A phenylalanine on a helix of the target, flanked by alanine, valine, leucine and tyrosine side chains, marked a hydrophobic patch at one side of the binding site. The target was an N-acetylmuramoyl-L-alanine amidase domain-containing protein, and its partner a 67-residue minibinder. Every structure described here, and every gain, loss or lack of change in binding, was computed rather than measured.

Target sequence: MEYRYGKPEGVVVHETANYNDSISGEINYAMNHYNSAFVHSYVDDSRIINVANTDLKCWGSGGGGNARFVQFEQVEVHSADSFASEVNNAAYYTAYLLNKYGLGVQTEQNGSGTIWSHHNVSQNLVDTDHTDPDGYWTTNANSFFGTGYNMATFTELVEYYYVQF

Starting binder sequence: MKNLKKKDSKKVKLKDILKFFYSKEQQKEVLSNLSDDEEIEIPIIEIDEDLDPEEIKELLEEIDKEK

In silico complex, binder last:
Amino acid sequence: MEYRYGKPEGVVVHETANYNDSISGEINYAMNHYNSAFVHSYVDDSRIINVANTDLKCWGSGGGGNARFVQFEQVEVHSADSFASEVNNAAYYTAYLLNKYGLGVQTEQNGSGTIWSHHNVSQNLVDTDHTDPDGYWTTNANSFFGTGYNMATFTELVEYYYVQF
Amino acid sequence: MKNLKKKDSKKVKLKDILKFFYSKEQQKEVLSNLSDDEEIEIPIIEIDEDLDPEEIKELLEEIDKEK
């Protein structure tokens, strides 16, 4: 299935909400349930694994999001170093995708942008109640580093990599 | 034999990554203990779309061994 305009318009960042899980476990589940929901890629603290062709849409965030965006999941990790590595990998992959499709770097605002969270999609494109990855990022950044982490800070890291392509 | 395709890989300095996450107060100590040259690799791995379920299972077992 093609995107609404033949190519993606941005990227959606998810997280799995599975505390005791692994990237291989998530991929195995997705492969057995792909008719219900799936994303293009999975990210953990050491790898970015692409499981579906990003030139074609997936079923990760509802019709409006699926028609527009490459989507990936962050697997939940449990240490400061793993969390930093995972978010870093997610930001690099986001920059990689934006460069691949000739898109700019712009956090979602008022229904526009190239970098969306699943929470942004729920609020602005599909009337659902998903909030990821907000809580996962905020809780872990506070716990591990005494800081905040959100879409604005994520976008700064995406920009850091984007300018290096 | 089916392969993971390494589509792309990025090497980054560990200090550059950690400065995005630690507070300024923490950075003075944490970063001073790291080598300027220490790097990590960020591989992007593609799974072949033509793999059957058993091939995918074998691949996932291989992925688990490389962590």

In the starting model, binder Phe21 lay against that phenylalanine, Phe145, and against target Ala84, Val87, Tyr149 and Leu157. The binder's second strand ran beside target Arg47 and Ile49, and its third helix rested on target Ile27, Asn28 and Met31. Each trial made swaps in the best binder so far, called the reference, which was replaced only by a predicted improvement.

The first variant, carrying D8W, F21W, Y22D and E41L, was expected to bind about as tightly as the reference. Binder Trp21 stayed in the hydrophobic patch, Asp22 traded contact with target Phe145 for hydrogen bonds to Thr147 and the Gly148 backbone, and positions 8 and 41 made no lasting contact. The pose shifted and binder Lys10 and Val12 lost their packing against target tyrosines, perhaps offsetting the gains.

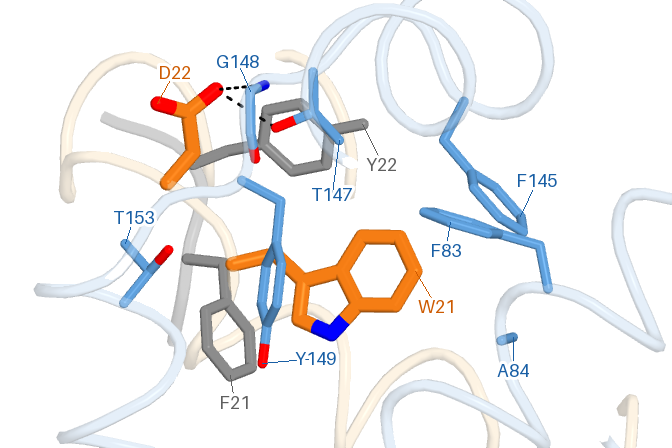
F21W and Y22D near target Phe145, Thr147 and Gly148, with the old binder laid onto the new pose, old side chains gray, new ones orange and target residues blue. These views use one predicted model apiece and draw its polar contacts as dashes; the text follows the consensus of the predictions, so the two can differ.

The variant with F21H and P53F was predicted to be a weaker binder than the reference. It could not be placed reliably on the target. Binder Pro53 had made no stable contact, so suspicion fell on the polar histidine in the hydrophobic patch, although the swaps were not separated.

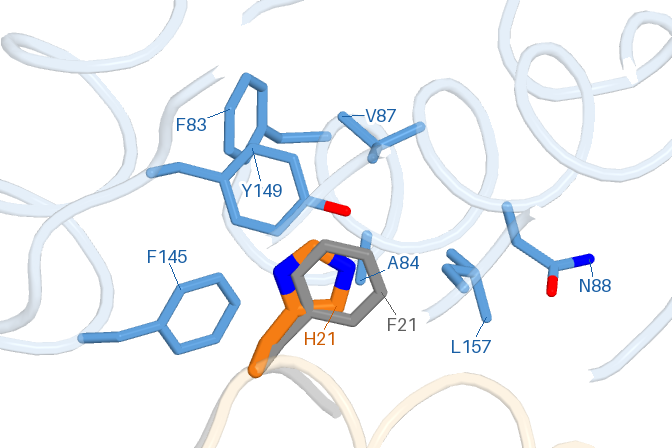
F21H among target Ala84, Val87, Phe145 and Tyr149.

With E46I and L60K, the modelled complex held together less tightly, and its arrangement was uncertain. Binder Glu46 had only grazed target Asn50, whereas Leu60 had rested on target Ile27 and Asn28, where a charged lysine plausibly made a poor substitute.

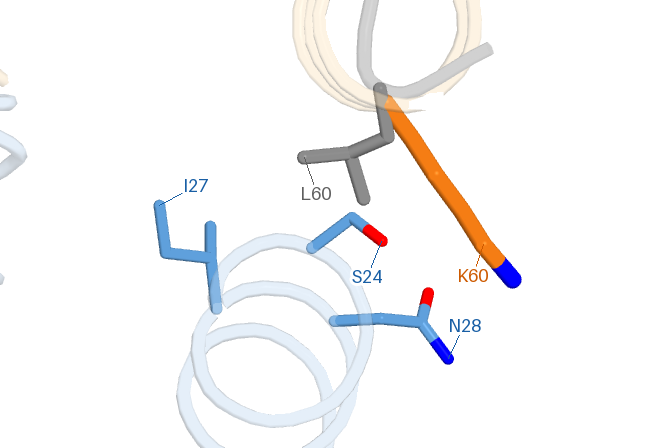
L60K beside target Ser24, Ile27 and Asn28.

There was reason to expect that F21D with I56F weakened binding. No dependable pose emerged. Burying aspartate in the hydrophobic patch would be costly, though a bulkier residue at binder position 56 might also have disturbed the contact with target Met31.

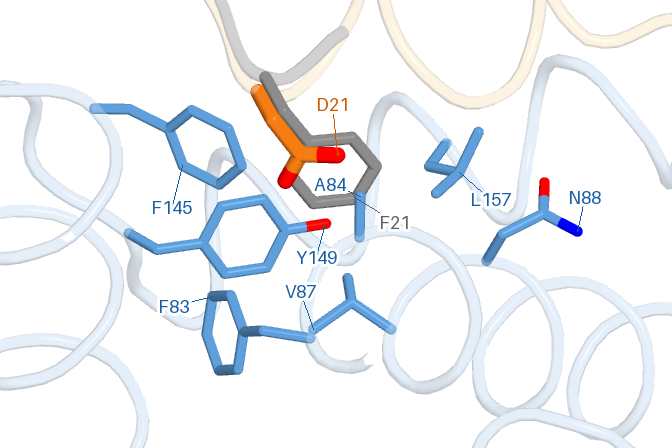
F21D among target Val87, Phe145, Tyr149 and Leu157.

One would have expected the E46Q and I63W variant to bind much as the reference did. Binder Gln46 hydrogen-bonded to target Asn50, while Trp63 lay against target Arg47 and Ile49 but lost the backbone hydrogen bond to Arg47. The added contacts brought no evident benefit.

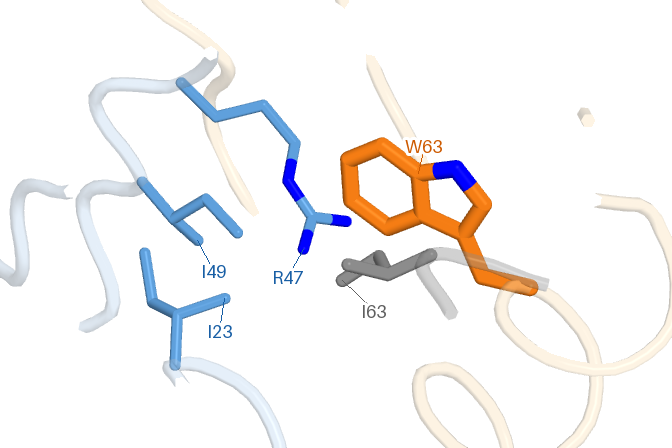
I63W beside target Ile23, Arg47 and Ile49.

F21Y with E49D gave a weaker predicted binder, without a trustworthy pose. The tyrosine hydroxyl may have been unwelcome in a patch that had accommodated phenylalanine and tryptophan, or shortening binder Glu49 may have spoiled its contact with target Asn53.

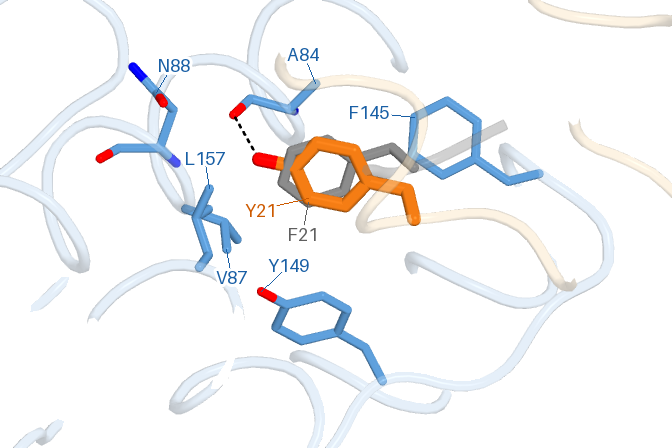
F21Y among target Ala84, Val87, Phe145 and Tyr149.

The complex carrying E49P and P53A was computed to bind more tightly, and this variant became the reference. Neither new residue held a steady contact, but elsewhere binder Phe21 reached target Asn88, binder Tyr22 hydrogen-bonded to target Asp81, and binder Ile45 met target Arg47. Adding a proline to the loop and removing one from the third helix may have acted indirectly, through the backbone.

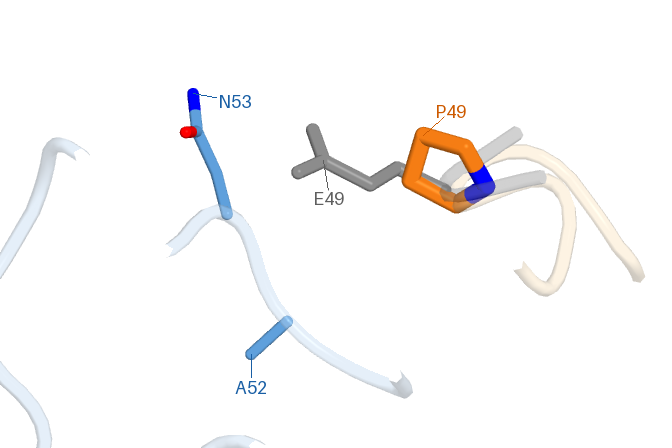
E49P near target Ala52 and Asn53.

D8K was predicted to make binding much stronger, and it was carried forward. In the reference, Asp8 on the binder's first strand now lay against target Tyr96; lysine kept that contact and added a hydrogen bond. Binder Glu46 also gained a hydrogen bond to the same tyrosine. Lysine's long, flexible chain probably suited the position because it could lie along the ring while offering a donor at its tip.

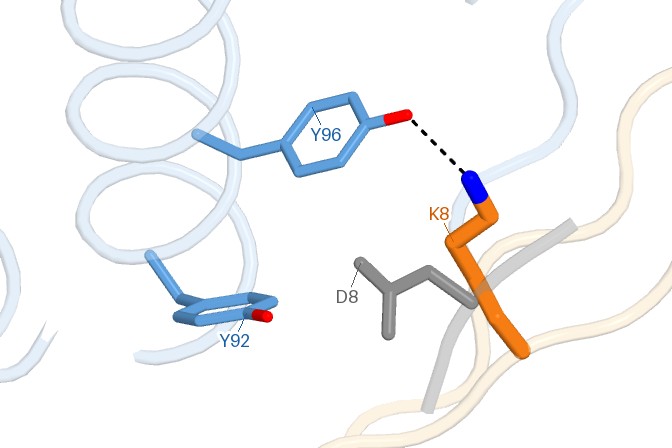
D8K beside target Tyr92 and Tyr96.

Compared with this new reference, the K67R variant was expected to bind about as tightly. The arginine made contact with target Arg47 but, like the lysine, left two positive charges close together.

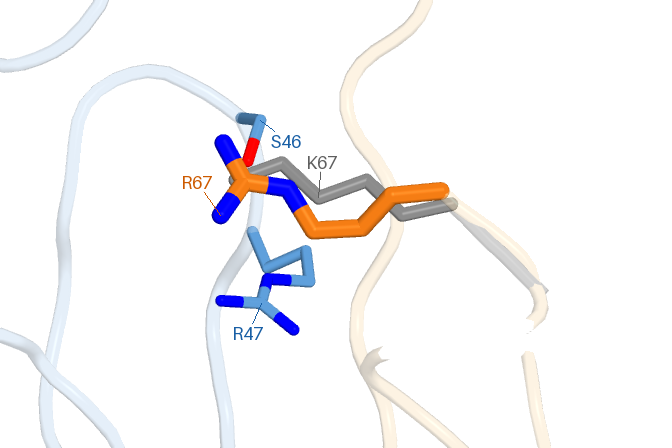
K67R near target Ser46 and Arg47.

The D50N variant was essentially no different from the reference in predicted binding. Neither side chain at this binder loop position engaged the target consistently, so removing the charge presumably mattered little.

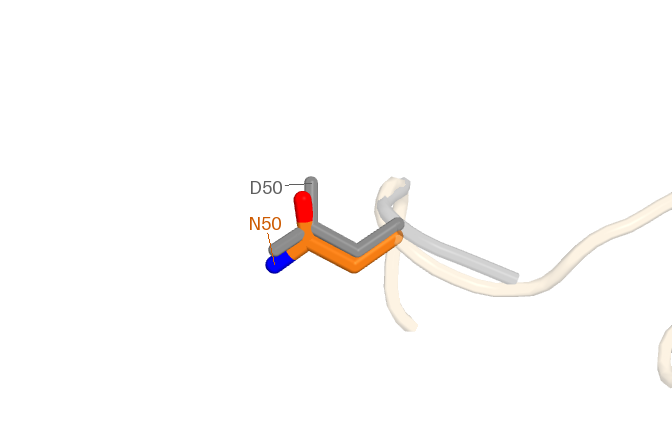
D50N, with no target residue near enough to be drawn.

With A53G and K57E, the modelled complex bound far less tightly. Binder Ala53, which by now rested on target Met31, lost that contact as glycine, a residue that also tends to destabilize helices. Binder Glu57 kept contact with target Asn28 and added a hydrogen bond. The glycine seemed the likelier cause, but the charge reversal could not be excluded.

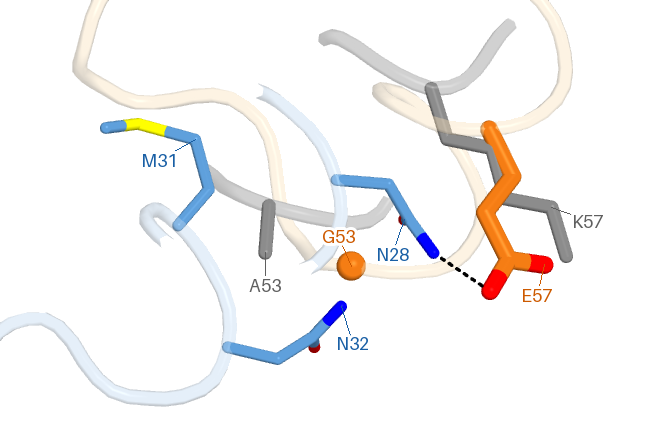
K57E and A53G facing target Asn28, Met31 and Asn32.

There was reason to expect that K13F with I42V made binding much weaker. Binder position 13 had no stable contact before or after. At position 42, valine kept target Asn89 and Tyr92 and gained Ile48 but lost Tyr161, while the contacts of the binder's first helix rearranged. The shorter side chain may have loosened the packing in this variant.

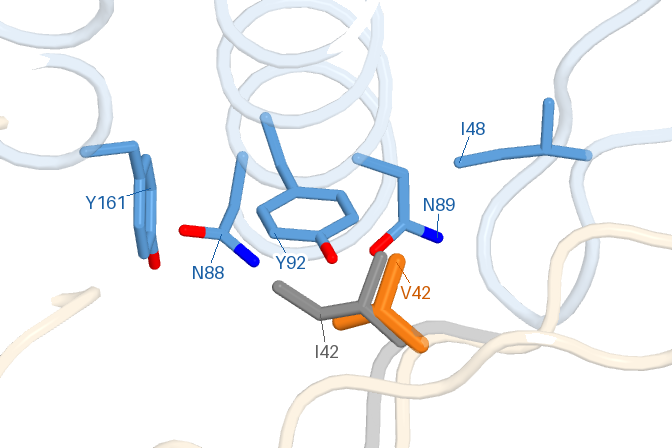
I42V among target Ile48, Asn89, Tyr92 and Tyr161.

One would have expected the I17V variant to match the reference. Binder position 17 exchanged target Tyr160 for Asn88, and binder Phe21 picked up target Tyr149, suggesting that the first helix could adjust to the loss of a methyl group.

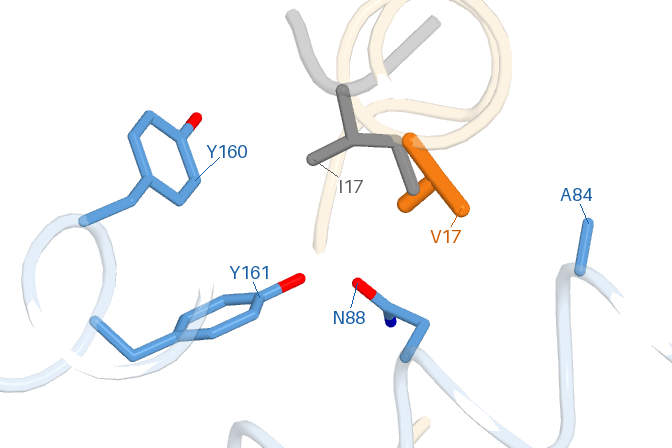
I17V near target Asn88 and Tyr160.

The K57S variant was a weaker binder by prediction. Serine hydrogen-bonded to target Asn28 but gave up the packing that lysine had provided there. A long side chain covering this part of the target helix was apparently worth more than a short polar contact.

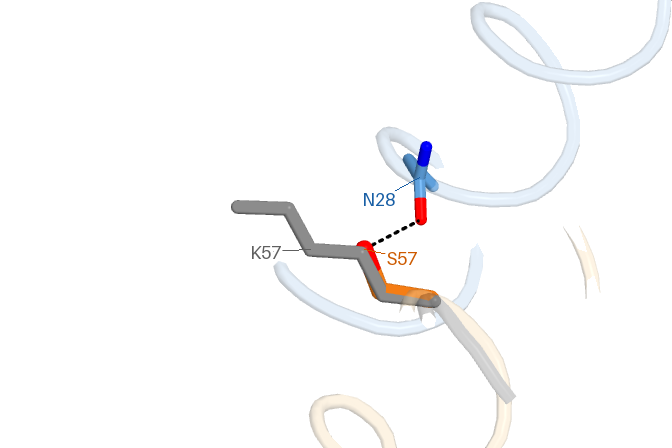
K57S beside target Asn28.

The complex carrying K13F, I42V, P43N and P49E was computed to bind about as tightly as the reference. Binder Asn43 kept the backbone pairing with target Ile48 and added a hydrogen bond to the Ser46 backbone, while binder Glu49 hydrogen-bonded to target Asn53. These bonds may have compensated for the first two swaps, whose earlier cost evidently depended on context.

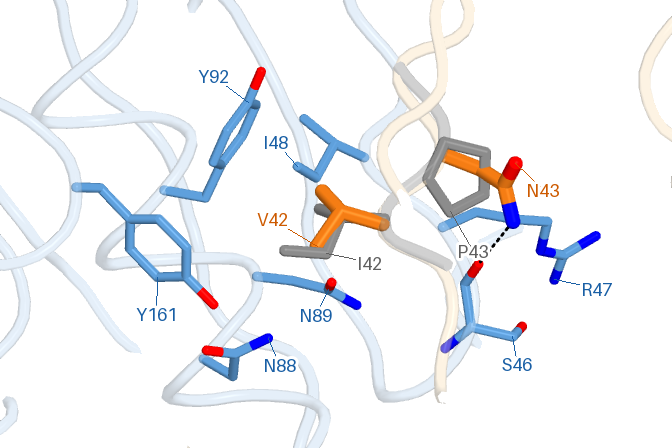
I42V and P43N near target Ser46, Ile48 and Tyr92.

P43E was expected to make binding neither stronger nor weaker. Glutamate lost proline's contacts with target Ser46 and Arg47 but preserved the backbone hydrogen bond to Ile48, implying that the main chain mattered most here.

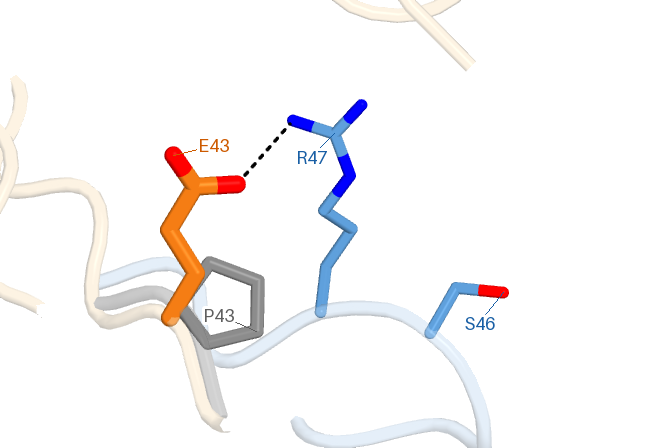
P43E beside target Ser46 and Arg47.

One would have expected the variant with L34V, P43R, I63L and K67R to bind more tightly, and it became the reference. Binder Arg43 kept the backbone pairing with target Ile48, Leu63 only brushed target Arg47, and Val34 and Arg67 made no lasting contact. Position 67 thus no longer held a like charge near target Arg47, while binder Phe21 gained target Tyr149 and a backbone hydrogen bond to Thr147. Either change may have helped, but no single swap could be credited, and K67R alone had been neutral.

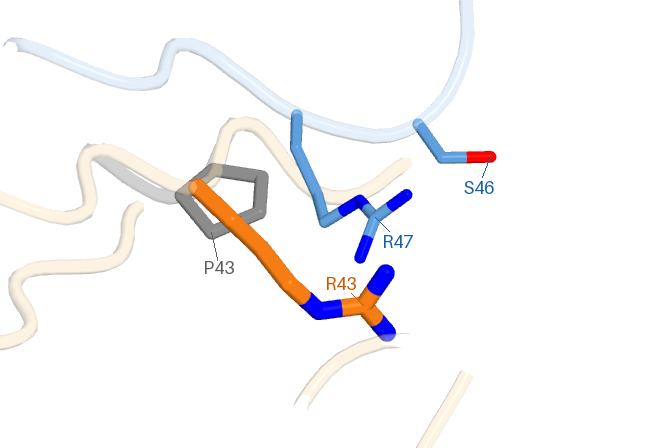
P43R beside target Ser46 and Arg47.

Together, I17H, F20Y, A53S and L60Y gave a far weaker predicted binder. Binder Tyr20 lost target Glu156 and Tyr160, and binder Ser53 lost target Met31. Binder His17 gained target Ala84 and both new tyrosines hydrogen-bonded to the target backbone, yet all four swaps put polar groups at formerly nonpolar contacts, which probably cost more than those bonds returned.

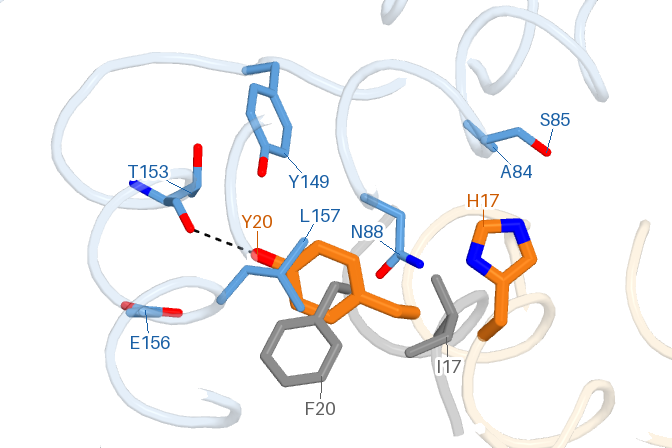
F20Y and I17H near target Ala84, Asn88, Tyr149, Thr153 and Leu157.

The best design overall therefore carried D8K, L34V, P43R, E49P, P53A, I63L and K67R. It was predicted to bind far more tightly than the starting binder, through a confidently modelled interface.

Final binder sequence: MKNLKKKKSKKVKLKDILKFFYSKEQQKEVLSNVSDDEEIEIRIIEIDPDLDAEEIKELLEELDKER

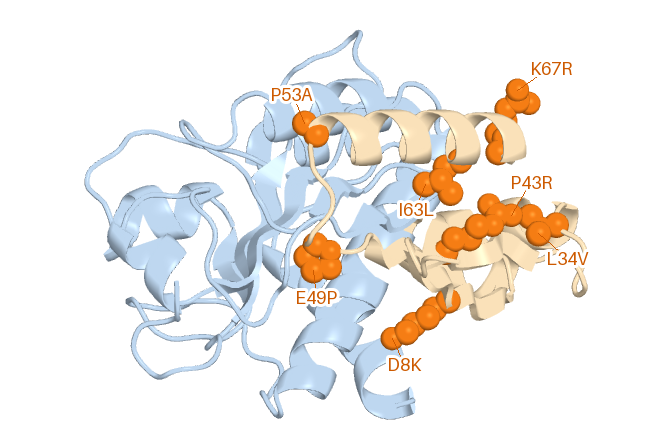
The final complex, with the target pale blue, the binder pale orange and side chains that differ from the start as orange spheres.

Taken together, the predictions favored a binder whose second strand paired through the backbone of positions 43, 45 and 47 with target Ile48 and Asn50, with isoleucines at 42 and 44 against target Tyr92. They favored phenylalanine at binder position 21 in the patch around target Phe145, another at 20 against target Leu157 and Tyr160, and lysine at 8 reaching target Tyr96, the clearest gain from a single swap. On the binder's third helix, they favored alanine at 53 against target Met31, a long side chain such as lysine at 57 against target Asn28, and leucine at 60 against target Ile27. Binder positions 43, 50 and 63 tolerated change. The predictions argued against serine at 57 and, with the caution owed to combined swaps, against glycine at 53 and polar or charged replacements at 20, 21, 53 and 60, even where these offered a new hydrogen bond.